Designing a nanobody against an HD domain-containing protein

The target is an HD domain-containing protein from Flavobacteriaceae: MSNIVDKTKEYCLKIIRESNCKYLAFHNEEHTLDVLRNVRIIGEYEKISERDMEILKIAALFHDTGFSLDYSCHEESSVILANNFLKQNNYKSDKLQTVISLILATKMPQNPMCEIEKILCDSDLFHLASDNFIVKNKLLRTEWENQINLKFEDLDWLNLNIEFLQNHKYKSNFGCIKLEKDKLKNIVLLEKEIKSKYSN

The starting nanobody, numbered sequentially along its chain, is: QVQLQESGGGLVQAGGSLRLSCAASGRTSIIRIMAWFRQTPGKEREFVAAIILSSDSTLYADSVKGRLTISRGNAKNTVSLQMNVLKPDDTAVYYCAAKVHVEDPAYQYWGQGTQVTVSS

Modelled complex:
Amino acid sequence: MSNIVDKTKEYCLKIIRESNCKYLAFHNEEHTLDVLRNVRIIGEYEKISERDMEILKIAALFHDTGFSLDYSCHEESSVILANNFLKQNNYKSDKLQTVISLILATKMPQNPMCEIEKILCDSDLFHLASDNFIVKNKLLRTEWENQINLKFEDLDWLNLNIEFLQNHKYKSNFGCIKLEKDKLKNIVLLEKEIKSKYSN
Amino acid sequence: QVQLQESGGGLVQAGGSLRLSCAASGRTSIIRIMAWFRQTPGKEREFVAAIILSSDSTLYADSVKGRLTISRGNAKNTVSLQMNVLKPDDTAVYYCAAKVHVEDPAYQYWGQGTQVTVSS
């Protein structure tokens, strides 16, 4: 018998696979599954309840599904998809409301109000601190340029990303303790790229 | 929260000029890129021009290069679109859009649009 998290995973991955989301360079199935894994990592470290972990996993699975409907307003579309599916599955109203709040908390600029919102936000941006940040960043640039028909100059892209990483702060205890140092290493990598290309 | 308000649309003869303005209000310090899009009935929105606020770098769609110019406006948190040598094909609703972070691939804020009509 499938629990609600398993049903949600099957449903959300089907949406992604049957839509143009599968052709997105960054916001594809891999990203959704990464965020799901990151919710588990951070949630276990923060010792959240099984109830909150369930809610977080559901929100992680849904948070980007709205790209299937509207690239420019994907969080609102994700809320619609989550609300409809969870009502059809008789999910308790208070838990459903929390899923909606979690999805909306991922909208930039992220300003989470409670512990579980902080966990999802850090899970969504976990890659800023990862060893493969440079690869993920190139995928995001590719997606951005393809979807909005805007070709960045390399220096503009580098400076925009350095500014974002410098201004971004992880919100959860895990993020502050475990991820900020690794994000700093990635900032240094971007700064070295600028120096190697543009210093005289 | 960011709000965008376009102004300056209207009716103009072919070959004429028009200047659109977009004012941003609310939490404007988070905006990184401002852009103009346009939409004709029955077609999808198309990119027109963008400006990166930190460097003033600009980008234009090929269809408008040399005729349209995006720049910072005189007022704080404004951008302008100077439109010269207008053609009937430029008739559309023009939308201002704002992008707050490169990690979010979409434009997060949109104005309500201003109509530009170019008569032959």

Every structure and binding effect described here comes from computation rather than measurement.

Q: What does I52T do in the binder's CDR2?

A: It gives a poorer predicted binder. I52 packs against target F152, D156 and L160, and the smaller, more polar threonine probably suits this largely hydrophobic patch less well. The variant cannot be placed reliably on the target, so its contacts are unknown.

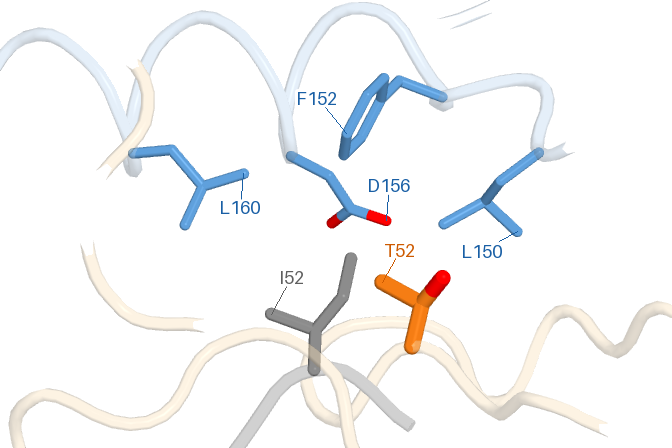
I52T is shown with the old side chain gray, the new one orange, and target L150, F152, D156 and L160 blue. In every panel, a dashed line is a polar contact in that particular model; the text counts only contacts that most of the models share.

Q: What about a larger side chain there, with I52W?

A: This too is a poorer predicted binder than the starting design, again with an uncertain binding geometry. Tryptophan is hydrophobic but may be too bulky for the space beside target F152 and L160. Isoleucine stays.

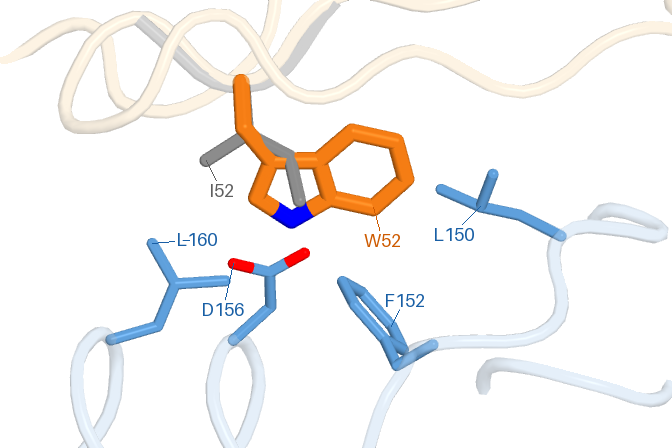
I52W is laid onto the earlier design's pose, beside target L150, F152, D156 and L160.

Q: How does E103M, in CDR3, fare?

A: The variant is a better predicted binder and becomes the running best. The glutamate hydrogen-bonds to target H127 but lies among hydrophobic L125, L128, L140 and F164. Methionine gives up H127 and L125 while keeping the rest. Burying a charge is costly, and avoiding that cost probably outweighs the lost hydrogen bond.

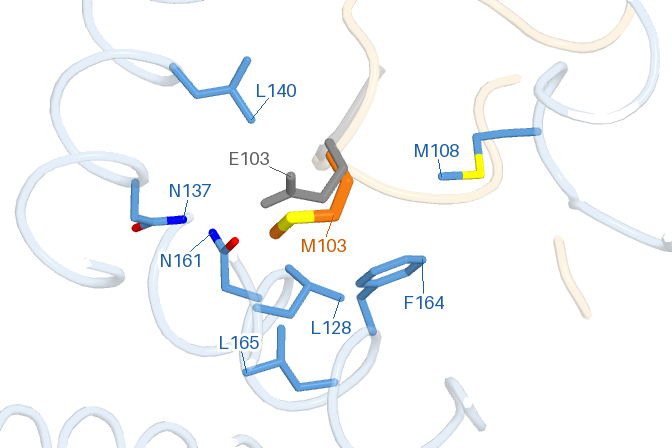
E103M is shown among target M108, L128, L140 and F164.

Q: What follows from K99S, earlier in CDR3?

A: A better predicted binder results, and S99 is kept. Lysine lies against target W144, which serine only grazes. Nearby, binder P105 gains target L140 and E143 while leaving F67, and binder D104 leaves target M108. Removing a long, charged side chain may let the loop settle more comfortably.

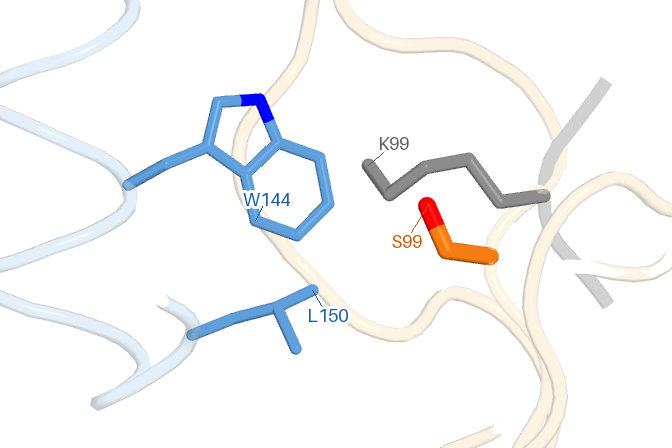
K99S appears beside target W144 and L150.

Q: What happens with H101S+A106K, both in CDR3?

A: The pair makes a far better predicted binder, and both substitutions carry forward. Where alanine hardly reaches the target, lysine rests on target S72, hydrogen-bonds to its backbone and to H74, and forms a salt bridge with E75. Serine keeps histidine's contact with target M108 but loses F164 in this model. The new polar network is a plausible cause, especially as target E75 lies near the like-charged binder D104, but neither substitution is tested alone.

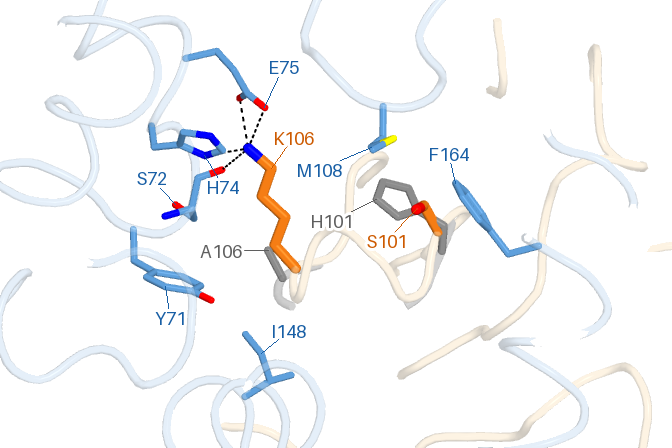
H101S+A106K is shown with target S72, H74, E75, M108 and F164.

Q: Does L59I, in CDR2, make a difference?

A: Predicted binding is about the same, so L59 stays. Leucine touches target L150 and K151, whereas its isomer touches only L150. The K151 contact seems to matter little.

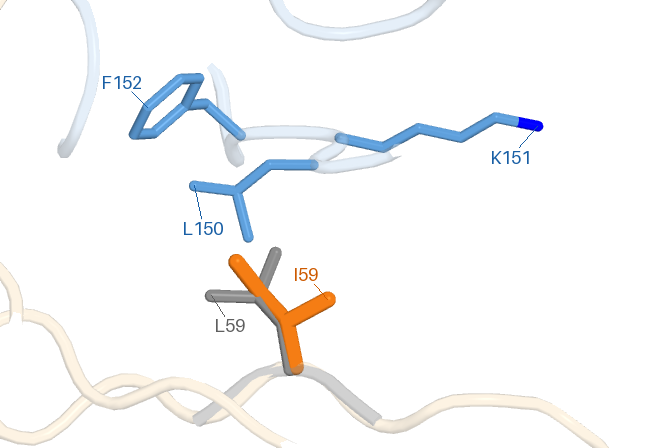
L59I appears beside target L150, K151 and F152.

Q: What does I33S+M103Y do across CDR1 and CDR3?

A: It yields a far poorer predicted binder, with no dependable placement on the target, and is dropped. In the running best, I33 meets target F152, and M103 sits among target L125, L128, L140 and F164. Serine may remove useful packing, and tyrosine may crowd a pocket that accepts flexible methionine. Either or both could be responsible.

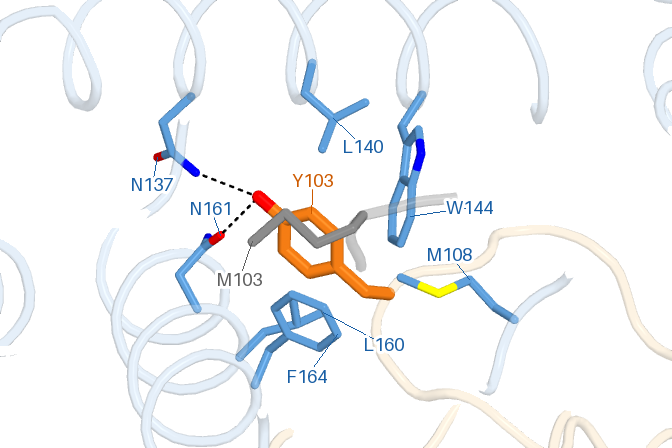
M103Y is shown among target L140, W144, L160 and F164.

Q: How does S55K, in CDR2, compare?

A: It is a comparable predicted binder and is not kept. Serine's hydrogen bond to target D156 disappears, and lysine merely brushes target N159, forming no salt bridge. Binder M103 also loses target L140. The serine's hydrogen bond appears dispensable.

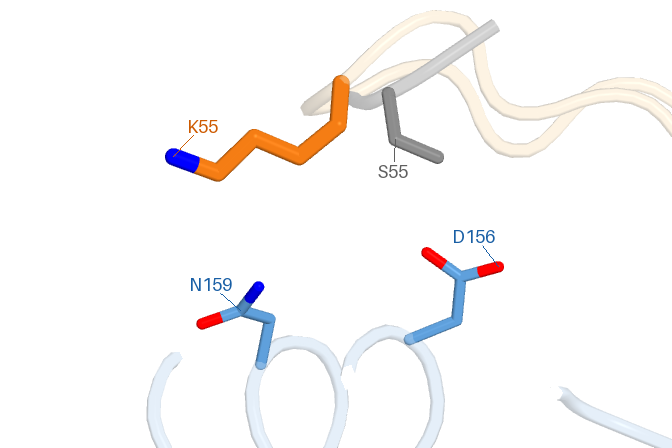
S55K appears near target D156 and N159.

Q: What comes of removing a hydroxyl in CDR3, with Y107F?

A: This is a better predicted binder and the new running best. Tyrosine contacts target I148, while phenylalanine reaches W144 and L150 as well. Binder framework residue F37 gains target I148, binder L59 trades target K151 for F152, and binder M103 leaves target L125. Without its polar group, the ring probably fits this hydrophobic surface more closely.

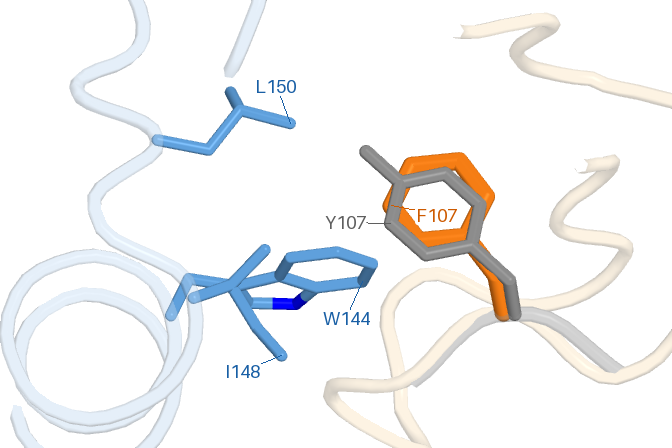
Y107F is shown with target W144, I148 and L150.

Q: And S101L, in the same loop?

A: The variant is a far poorer predicted binder, so serine remains. S101 now touches target M108 and F164. Leucine keeps both and adds P109, but binder V100 loses its hold on target M108. The larger side chain may displace the neighbouring loop, so an added contact need not be a gain.

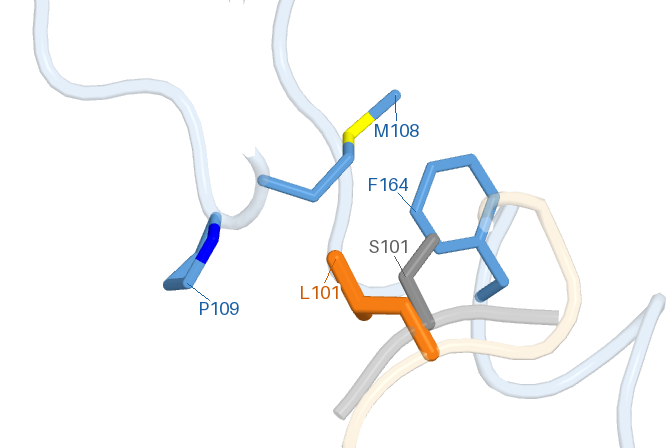
S101L appears beside target M108, P109 and F164.

Q: Where does S57T+F107L, in CDR2 and CDR3, lead?

A: Predicted binding hardly changes, and neither substitution is kept. Threonine preserves the hydrogen bond to target D156 and adds packing there. Leucine gives up the ring's contacts and only skims target I148, while binder F47 gains target N149. Gains may offset losses, but the pair cannot show this.

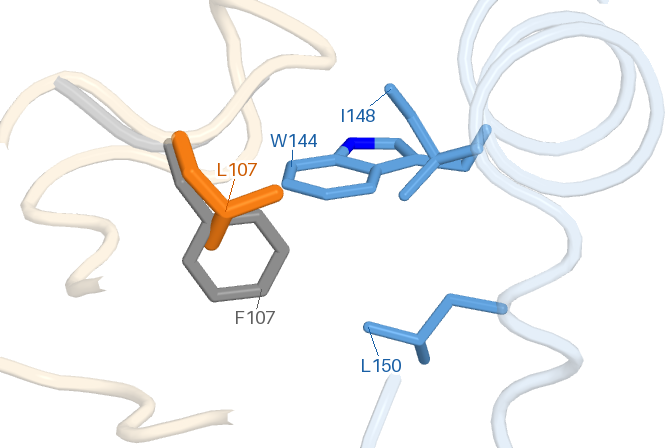
F107L is shown with target W144, I148 and L150.

Q: What is the effect of I33V+S101T, in CDR1 and CDR3?

A: The result is a similar predicted binder, and the running best stands. Valine loosens the contact with target F152, while threonine keeps serine's contacts with target M108 and F164. Binder V100 again loses target M108, so that loss alone is unlikely to explain S101L. Side-chain size may matter more.

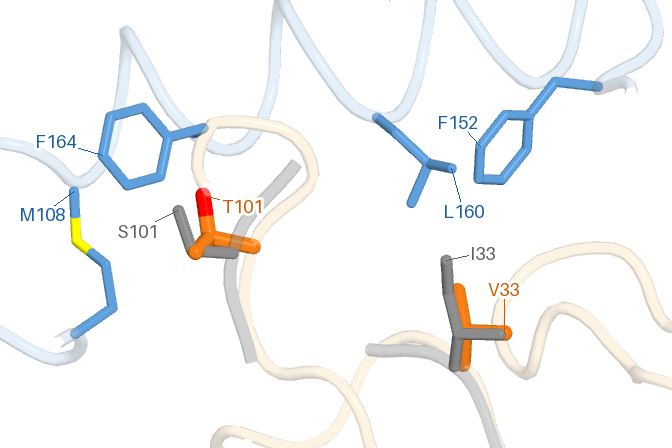
I33V+S101T is shown with target M108, F152, L160 and F164.

Q: How does K106R, exchanging positive side chains in CDR3, turn out?

A: It is about as good a predicted binder, and lysine stays. Arginine retains the hydrogen bond to the target's S72 backbone and the salt bridge with E75, but not the bond to H74. The retained interactions may be the more important ones.

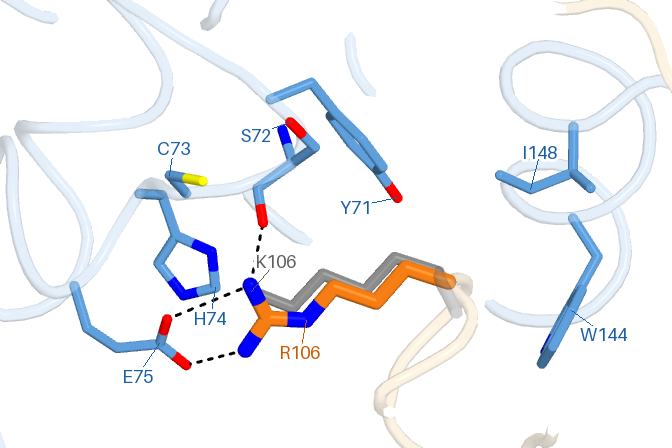
K106R appears beside target Y71, S72, H74 and E75.

Q: What about I52V+S57N, both in CDR2?

A: Predicted binding stays level, and the pair is not adopted. Valine reaches target F152, D156 and L160, as isoleucine does. Asparagine keeps the hydrogen bond to target D156 and adds another to E153, without evident benefit. Valine resembles threonine in shape, so polarity may explain the I52T result, although S57N clouds the comparison.

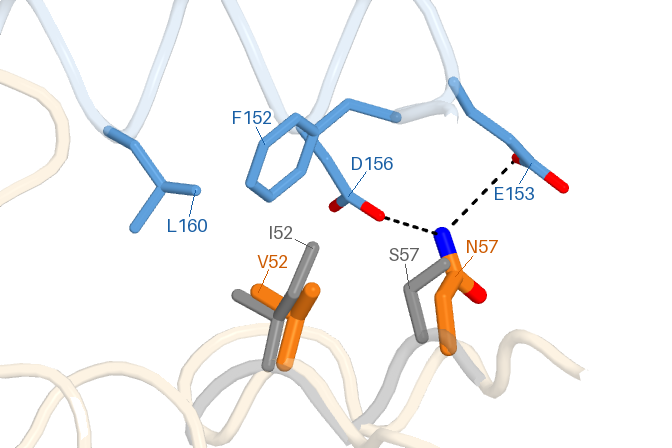
I52V+S57N is shown with target F152, E153, D156 and L160.

Q: What do tyrosines in CDR2 and CDR3 do, with S57Y+P105Y?

A: They make a far poorer predicted binder and are discarded. Y57 hydrogen-bonds to target E153 instead of D156. Y105 adds packing on target F67, Y71 and Q147 but loses L140, and binder K106 loses its bond to the target's S72 backbone. Replacing a rigid proline may distort CDR3, though the effect cannot be assigned to either substitution.

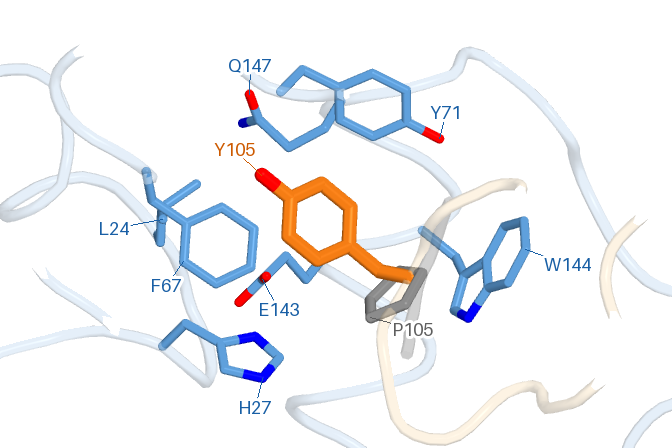
P105Y appears among target H27, F67, Y71, E143, W144 and Q147.

Q: How does R32Y, in CDR1, play out?

A: It gives a roughly equivalent predicted binder, so arginine remains. The salt bridge to target E163 is lost, while tyrosine lies against target L160, E163 and F164 and hydrogen-bonds to N167. Binder S54 also gains a hydrogen bond to target E163. These contacts may compensate for the missing charge pair.

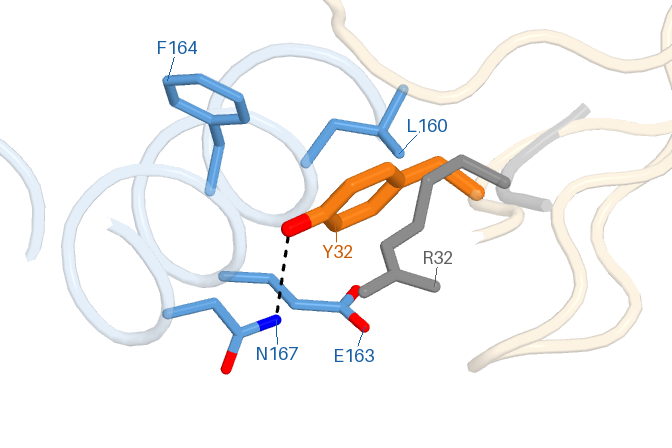
R32Y is shown with target L160, E163, F164 and N167.

The best design overall carries K99S+H101S+E103M+A106K+Y107F and is a far better predicted binder than the start, with a confidently modelled interface. Its sequence is: QVQLQESGGGLVQAGGSLRLSCAASGRTSIIRIMAWFRQTPGKEREFVAAIILSSDSTLYADSVKGRLTISRGNAKNTVSLQMNVLKPDDTAVYYCAASVSVMDPKFQYWGQGTQVTVSS

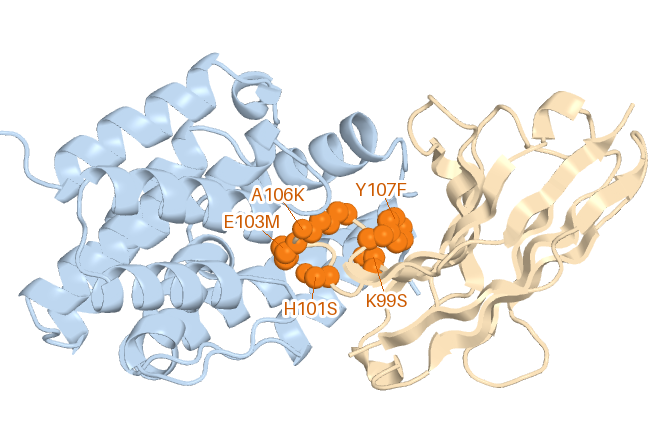
The final complex shows the target pale blue, the binder pale orange, and side chains that differ from the start as orange spheres.

For this target, the predictions favor an interface led by CDR3. They favor flexible, nonpolar methionine at binder position 103, against target L128, L140 and F164, and phenylalanine over tyrosine at 107, against target W144, I148 and L150. Binder position 106 suits lysine or arginine reaching target S72 and E75, while positions 99 and 101 suit small side chains. In CDR2, they favor a medium-sized aliphatic residue at 52, against target F152 and L160, and accept several small hydrogen-bonding residues at 57, facing target D156. Binder positions 32, 55 and 59 tolerate the substitutions tried.

The predictions disfavor a buried charge at binder position 103, leucine at 101, and threonine or tryptophan at 52. They also argue against I33S+M103Y and S57Y+P105Y, though only as pairs.